# Antibody variants against a glyoxalase/bleomycin resistance protein/dioxygenase

The target was a glyoxalase/bleomycin resistance protein/dioxygenase from Alphaproteobacteria, or possibly one domain of it. The site, approached by an antibody Fv, consisted of a helix, its flanking loops and part of a nearby strand.

Target sequence: MILELHHIQLAMPEGEEQAARTFYCDVLGLCEVDKPEELRSRGGAWFESGSVKVHLGVETPFAPAKKAHPAFRVEKLDRAIAALQSRGIGFRFDTDLPGVRRIYVSDPFGNRIELLELI

Starting Fv: VH: QLQLQESGPGLVKPSETLTLTCTVSGGSISAGGVLWVWIRQPPGKGLEWIGHIFYSGNTLYNPSLKSRVTVSVDTSKNQFSLKLNSVAATDTALYYCARASLLDDGFAFDIWGQGTLVTVSS VL: QSALTQPASVSGSPGQSITISCTGTSSDKVRLEYVSWYQQHPGKAPELMIYKVNKRPSGVSDRFSGSKSGNTASLTISGLQAEDEADYYCSSLDSNGNQVFGGGTKLTVL

In silico complex, binder last:
């Protein structure tokens, strides 16, 4: 039936691709990949690292979801926190999930992102 | 080499706005991996973090002060500033600017200004 | 406020070791894995002594060391000297990533 998560789709405002790059590449360490030629006129951007695939698509009018979010596993949460701090990006800790260290951060558009390390 | 110097009024009247400026010399305020910080110390009391700014504009403020505080940066002057609205006697303190730097995946306040005393009095 | 608790004062004689504690009010509110320690002599700005629990910046004497156990971080000063007489502050992050300071500890060298 289902084999794996192929990609996650997030929404973004029109014309904000550079803010997406700053966050998903420079902060989170993903790499931007080219969209198929047929889809470039829609705006947005695609980001990947290994099997992690994140698509930011333009949605008008834009509003971020408050509860729905992706969760990304990181190798070392302290390194992820340092990357956020080095750019003045806010985050919060959460200890409600057993066996996991995790934080929540907002992308530039207010999308909720979970970063976690298995302990 | 990198030095921080606070400047601003030593006396502010209650209900007015306190504005302080920190001048960065011997280095660039636009450096990556650092935050520019305001911390205060009331006479005879401990340190209180006010807030910080990354040079591109991202800020974080102490929740107890957030409604009254603005921190800003002027990269052309190599300066950052504190604005504290509606001051009261309890805002009398020695005000420090500082740099927080990334040190082995942790931030700490590694460079401090000398501090400037601000007295709130009628 | 949820804060870091330090003893108001500690004392020791030259050559001895002393320890200053820094205790979180709840493990969910303060993250002691990010604790740093600052020394402040009278009339002077604070100076960073220890960061990330137990690391020393360049130029800080190896007489200063840090540790953490449970919800308490500790600064230890070995071979106590007269110039160690100062106020000492711990600082770390709360659960929202805000910086918090302990109330400070006055160290007296007897």
């Amino acid at each position: 039936m289902i084999l794996e998560l192929h990609h996650i789709q997030l929404a973004m405002p029109e014309g904000e691709e550079q803010a997406a790059r700053t966050f998903y590449c420079d902060v989170l360490g993903l790499c931007e990949v080219d969209k198929p030629e047929e889809l470039r006129s829609r705006g947005g951007a695609w980001f990947e690292s290994g099997s992690v695939k994140v698509h930011l698509g333009v949605e008008t009018p834009f509003a971020p979801a408050k509860k729905a979010h992706p969760a990304f596993r990181v190798e070392k949460l302290d390194r992820a926190i340092a990357a956020l701090q080095s750019r003045g990006i806010g985050f919060r800790f959460d200890t409600d999930l057993p066996g996991v260290r995790r934080i929540y951060v907002s992308d530039p558009f207010g999308n909720r992102i979970e970063l976690l390390e298995l302990i | 080499q990198l030095q921080l110097q606070e400047s601003g009024p030593g006396l502010v009247k209650p209900s007015e706005t306190l504005t302080l400026t920190c001048t960065v010399s011997g280095g660039s305020i636009s450096a990556g991996g650092v935050l520019w910080v305001w911390i205060r110390q009331p006479p005879g009391k401990g340190l209180e973090w006010i807030g910080h700014i990354f040079y591109s504009g991202n800020t974080l403020y102490n929740p107890s002060l957030k409604s009254r505080v603005t921190v800003s940066v002027d990269t052309s002057k190599n300066q950052f500033s504190l604005k504290l609205n509606s001051v009261a006697a309890t805002d009398t303190a020695l005000y420090y600017c500082a740099r927080a730097s990334l040190l082995d995946d942790g931030f700490a306040f590694d460079i401090w200004g000398q501090g400037t005393l601000v007295t709130v009095s009628s | 406020q949820s804060a870091l608790t330090q003893p108001a004062s500690v004392s020791g004689s030259p050559g001895q070791s002393i320890t200053i504690s820094c205790t979180g009010t709840s493990s969910d509110k303060v993250r002691l894995e990010y604790v740093s320690w600052y020394q402040q002599h009278p009339g002077k700005a604070p100076e960073l002594m220890i960061y990330k629990v137990n690391k020393r910046p360049s130029g800080v004497s190896d007489r200063f060391s840090g540790s953490k156990s449970g919800n308490t971080a500790s600064l230890t000063i070995s071979g106590l000297q007269a110039e160690d007489e100062a106020d000492y502050y711990c600082s770390s992050l709360d659960s929202n990533g805000n910086q918090v300071f302990g109330g400070g500890t006055k160290l007296t060298v007897l």

Numbering is sequential along each chain, without an antibody scheme. The target's helix presented D78, R79, I81, A82, Q85, S86 and R87. Its loops contributed K76, G88, G90, F91, R92, F93 and T95, and the strand supplied R101.

All structures and binding effects here came from calculation, and none from experiment. Each variant was built on the best design so far and compared with it.

## Light-chain loops around target D78 and F93

The first variant combined light-chain Y34->N + G97->W. In CDR-L1, Y34 had hydrogen-bonded to target D78 and R101 and rested against D78 and F93, while G97 in CDR-L3 only grazed target F91. The pair was predicted to be severely damaging. No reliable bound arrangement emerged, so contacts could not explain the result. Losing the tyrosine ring, crowding a tryptophan into a glycine's place, or both may have been responsible.

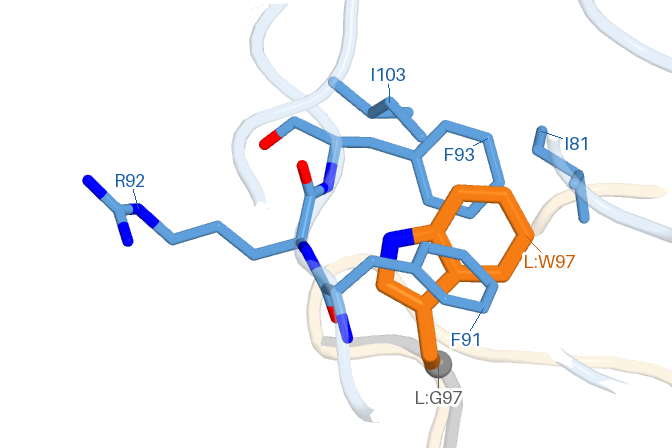
Light-chain G97->W, overlaid on the earlier design's pose near target F91, R92 and F93, with the old side chain gray, the new one orange and target residues blue. Throughout, dashed lines are the polar contacts of just the one model drawn; some don't hold up in repeat predictions, and the text doesn't count them.

Light-chain D28->Y + Y34->F altered the same tyrosine along with D28, which had no lasting contact with the target. Predicted binding was essentially unchanged, and the starting design was kept. Y28 made no steady contact either. F34 lacked the hydrogen bonds but lay against target D78, I81 and F93, suggesting that the ring mattered more here than its hydroxyl.

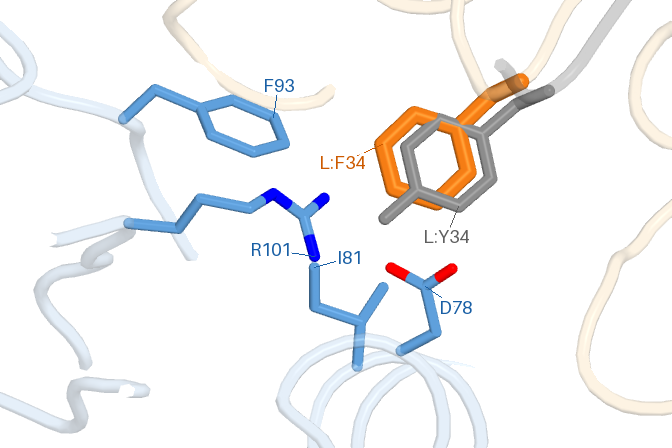
Light-chain Y34->F with target D78, I81, F93 and R101.

In CDR-L3, light-chain N96->F + G97->D replaced neighbours at the edge of the interface: N96 had brushed target F91 and R92, and G97 had brushed F91. This variant ranked far worse and could not be placed on the target with confidence. Glycine permits backbone shapes that other residues resist, so the loop may have needed G97, although that position was never changed alone.

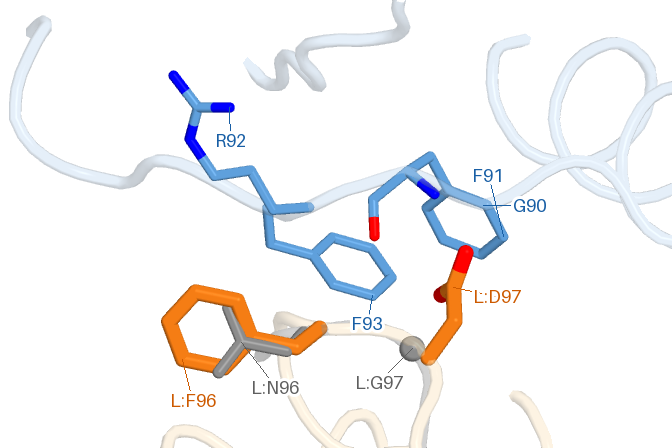
Light-chain N96->F + G97->D, overlaid on the earlier design's pose beside target G90, F91, R92 and F93.

## Heavy-chain loops along the helix

Heavy-chain F54->S removed a CDR-H2 ring that had leaned on target S86 and R87. The modelled interaction got stronger, making this the best design so far. S54 only skimmed target S86, but heavy-chain N58 now packed against target R87, and heavy-chain D105 gained a salt bridge to target K76. A small polar residue probably suited this polar end of the helix and let the other contacts settle.

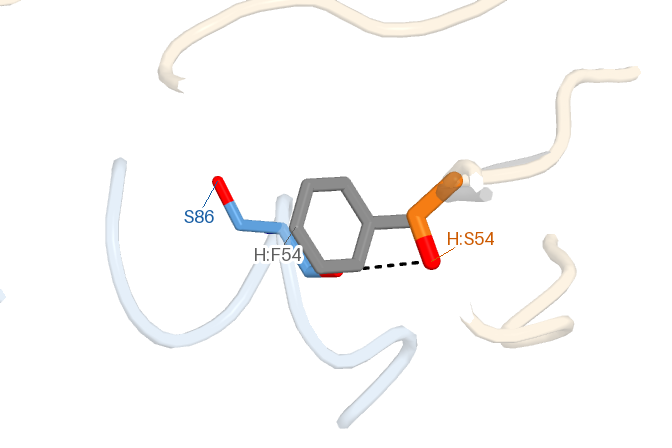
Heavy-chain F54->S near target S86, with the old binder overlaid on the new pose.

With S54 in place, heavy-chain D105->A was tried in CDR-H3. The aspartate had formed salt bridges with target K76 and R79 and lain against D78 and R79. The change was predicted to diminish binding. A105 had no steady contact, and the salt bridge from light-chain K52 to target D78 also disappeared. Heavy-chain S54 and N58 gained contacts with target S86, as did heavy-chain F107 with target I81, but these apparently could not replace an acid facing a basic patch.

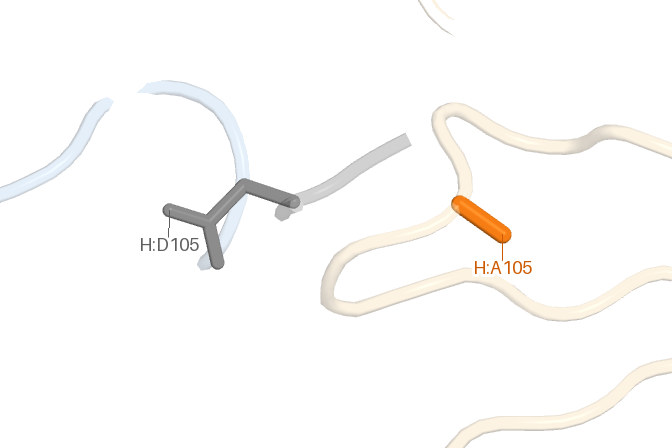
Heavy-chain D105->A, with the old binder overlaid on the new pose and no target residue near enough to draw.

Heavy-chain F107->S + light-chain N96->Q changed a ring that covered target A82 and Q85 and an amide in faint contact with target F91 and R92. Predicted binding was greatly reduced, and no dependable model of the complex resulted. Losing aromatic cover over the helix seemed the likelier cause, since asparagine to glutamine is a mild change, but the effects were not separated.

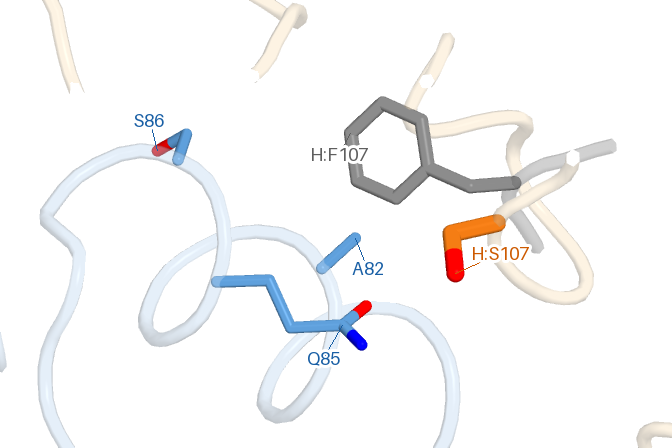
Heavy-chain F107->S with target A82, Q85 and S86.

Heavy-chain L102->I moved the branch point of a side chain that sat against target A82. It ranked worse. I102 still reached A82 and also met S86, and light-chain K52 packed against target D78. However, heavy-chain N58 lost its packing with target R87, and heavy-chain F107 with target A82. Branching nearer the backbone may have nudged these other residues out of position.

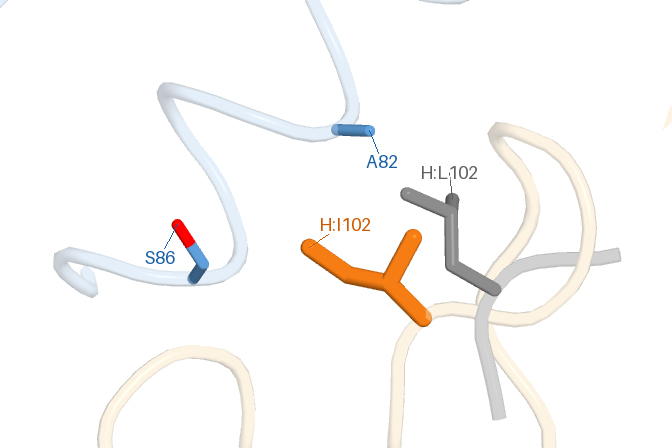
Heavy-chain L102->I with target A82 and S86.

## The light-chain edge near target F93 and R101

Light-chain R31->K exchanged one positive side chain for another. The arginine had lain on target F93 and formed a salt bridge with D96, while sitting close to the like charge of target R101. The modelled interaction got weaker. K31 kept the F93 contact but not the bridge, and light-chain D28 gained a hydrogen bond to target T95. Lysine perhaps retained the cost of a positive charge here without the pairing that had offset it.

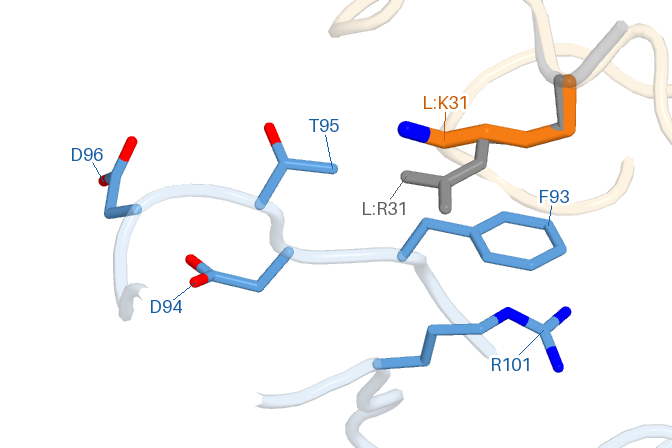
Light-chain R31->K with target F93, T95, D96 and R101.

Light-chain R31->Q + S95->N replaced the same arginine together with a CDR-L3 serine whose backbone hydrogen-bonded to that of target F93. The combination was predicted to be advantageous and was carried forward with heavy-chain S54. Q31 stayed on F93, and N95 kept the backbone bond while adding packing against that residue. Light-chain Y34 lost its hydrogen bond to target R101. Relief of charge repulsion, a closer fit around F93, or both could explain the gain.

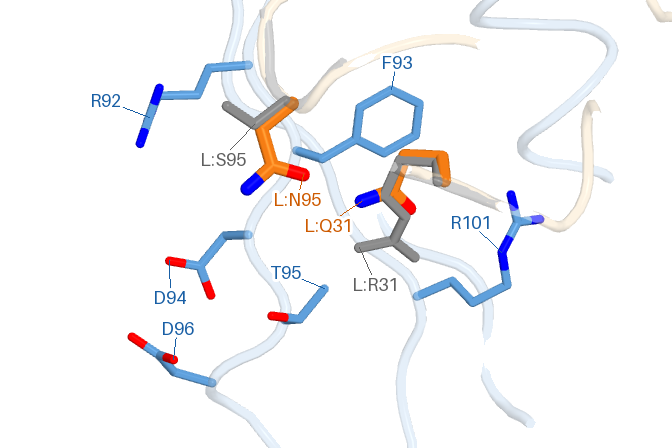
Light-chain R31->Q + S95->N with target R92, F93, D96 and R101.

## CDR-H2 and the light chain at either end of the helix

Heavy-chain S56->G + light-chain Q99->N shortened a serine that grazed target S86 and R87 and a glutamine with no persistent contact. The changes were predicted to be tolerated, without clear benefit, and were not kept. Neither new residue engaged the target steadily, which suggested that the old side chains had contributed little.

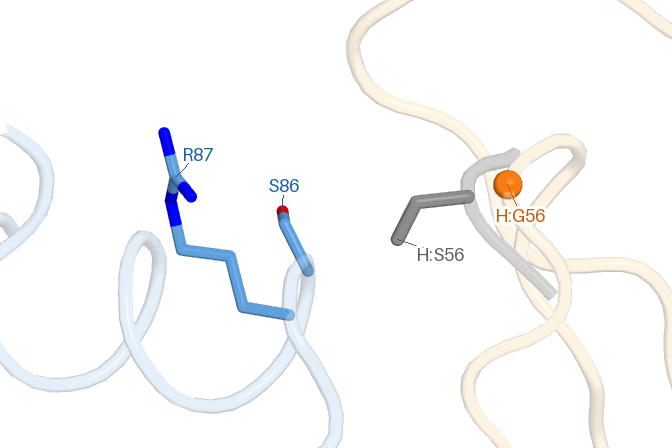
Heavy-chain S56->G with target S86 and R87.

Next came heavy-chain N58->A + light-chain Y34->K. N58 had hydrogen-bonded to the backbone of target R87 and touched R87 and G88, while Y34 hydrogen-bonded to target D78 and rested on D78 and F93. The variant ranked much worse. A58 retained only packing against R87. K34 formed a salt bridge with D78 and contacted D78 and I81, but no longer met F93. The new charge pair apparently could not make up for the lost ring, the lost asparagine contacts, or both.

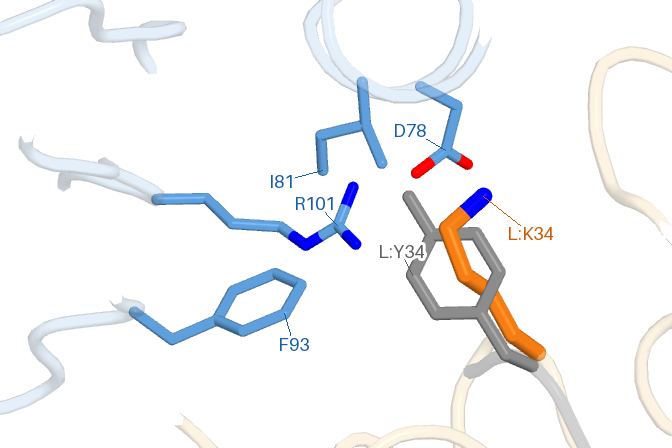
Light-chain Y34->K with target D78, I81, F93 and R101.

Heavy-chain L60->Y + light-chain Q99->Y put tyrosines at positions that had made no steady contact with the target. This was predicted to boost binding greatly, and both joined the best design so far. Y60 lay over target G88 and G90, and Y99 hydrogen-bonded to target Q85. Meanwhile, heavy-chain S54 and N58 lost hydrogen bonds to the backbone of target S86 and R87, respectively, and N58 left G88. Glycines expose backbone that a flat ring can cover, and tyrosine can carry a hydroxyl beyond glutamine's reach. Either new contact, or both, may have outweighed the losses.

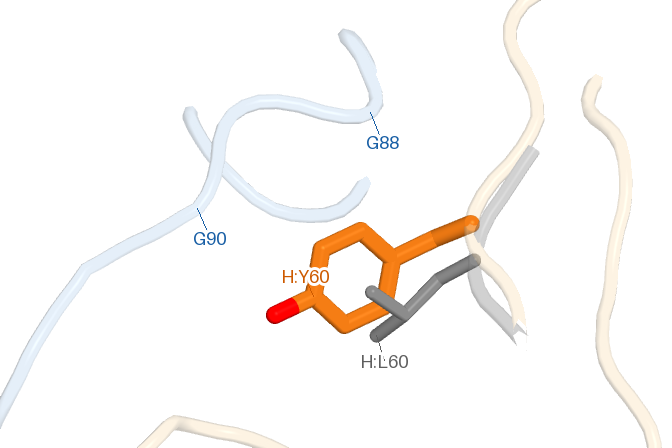
Heavy-chain L60->Y with target G88 and G90.

## CDR-L1 with CDR-H3 and CDR-H1

Heavy-chain G106->L + light-chain Q31->E changed a glycine with no regular target contact and the glutamine resting on target F93. Predicted binding stayed about the same, so neither was adopted. L106 found no steady partner, and E31 remained on F93. Light-chain Y34 regained its hydrogen bond to target R101 but lost its packing against D78. Heavy-chain L102 slipped off target A82, and heavy-chain D105 lost its bridge to target K76. Any benefit from an acid near R101 may have been cancelled by these losses.

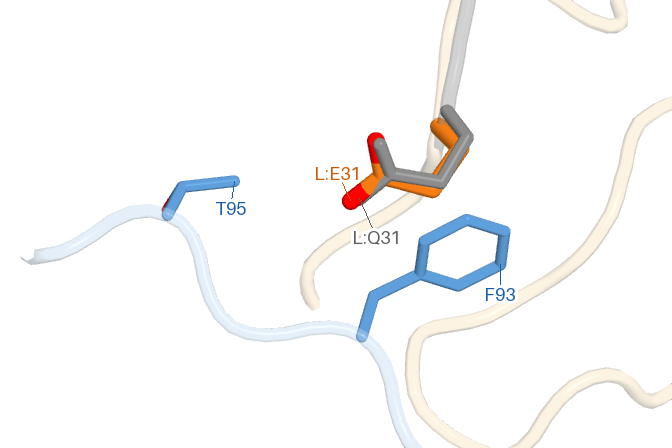
Light-chain Q31->E with target F93 and T95.

Heavy-chain L35->N + light-chain Y34->K replaced a CDR-H1 leucine in slight contact with target Q85 and S86, along with the tyrosine spanning target D78 and F93. The modelled interaction became far weaker, with no trustworthy placement of the antibody. This fitted the other variants lacking a ring at light-chain position 34, although the heavy-chain change may have contributed.

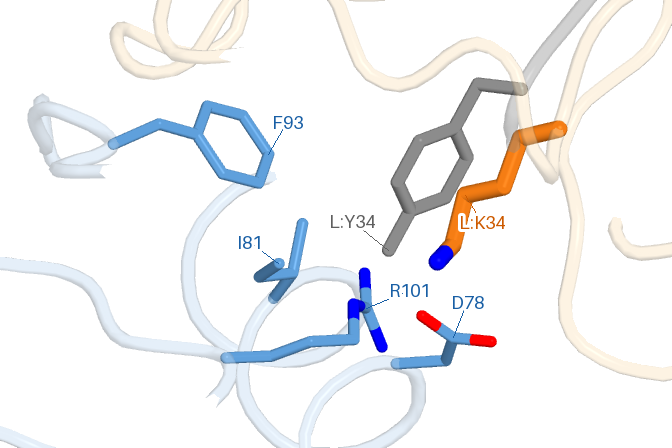
Light-chain Y34->K, overlaid on the earlier design's pose near target D78, I81, F93 and R101.

## The whole interface

The best design overall carried heavy-chain F54->S + L60->Y and light-chain R31->Q + S95->N + Q99->Y. It ranked far better than the start, and its interface was predicted with confidence.

Its sequence: VH: QLQLQESGPGLVKPSETLTLTCTVSGGSISAGGVLWVWIRQPPGKGLEWIGHISYSGNTYYNPSLKSRVTVSVDTSKNQFSLKLNSVAATDTALYYCARASLLDDGFAFDIWGQGTLVTVSS VL: QSALTQPASVSGSPGQSITISCTGTSSDKVQLEYVSWYQQHPGKAPELMIYKVNKRPSGVSDRFSGSKSGNTASLTISGLQAEDEADYYCSSLDNNGNYVFGGGTKLTVL

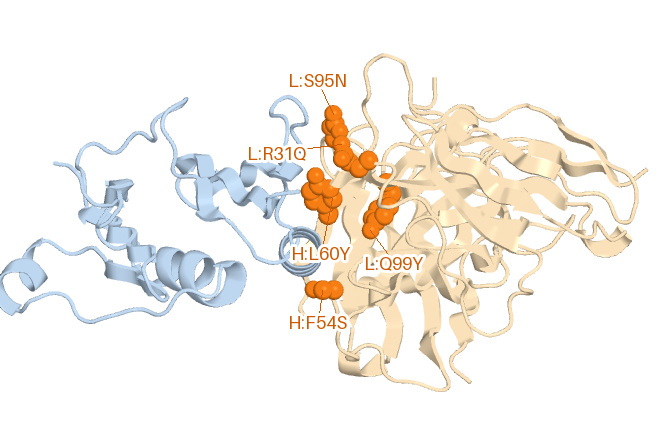
The whole final complex, with the target pale blue, the binder pale orange and side chains that differ from the start as orange spheres.

Along the helix, the predictions favored an acid at heavy-chain 105 facing target K76 and R79, leucine at heavy-chain 102 against target A82, and a small polar residue at heavy-chain 54. Light-chain K52, never varied, paired with target D78.

Paired changes gave less direct support for aromatic rings at light-chain 34, over target D78 and F93, and heavy-chain 107, over target A82 and Q85. Tyrosines at heavy-chain 60 and light-chain 99 were favored together, reaching the target's loop glycines and Q85. So were neutral amides at light-chain 31 and 95 around target F93.

The predictions argued against removing the acid at heavy-chain 105, placing isoleucine at heavy-chain 102 or using lysine at light-chain 31. With less certainty about the individual cause, they also disfavored losing the rings at light-chain 34 and heavy-chain 107 or disturbing light-chain N96 and G97.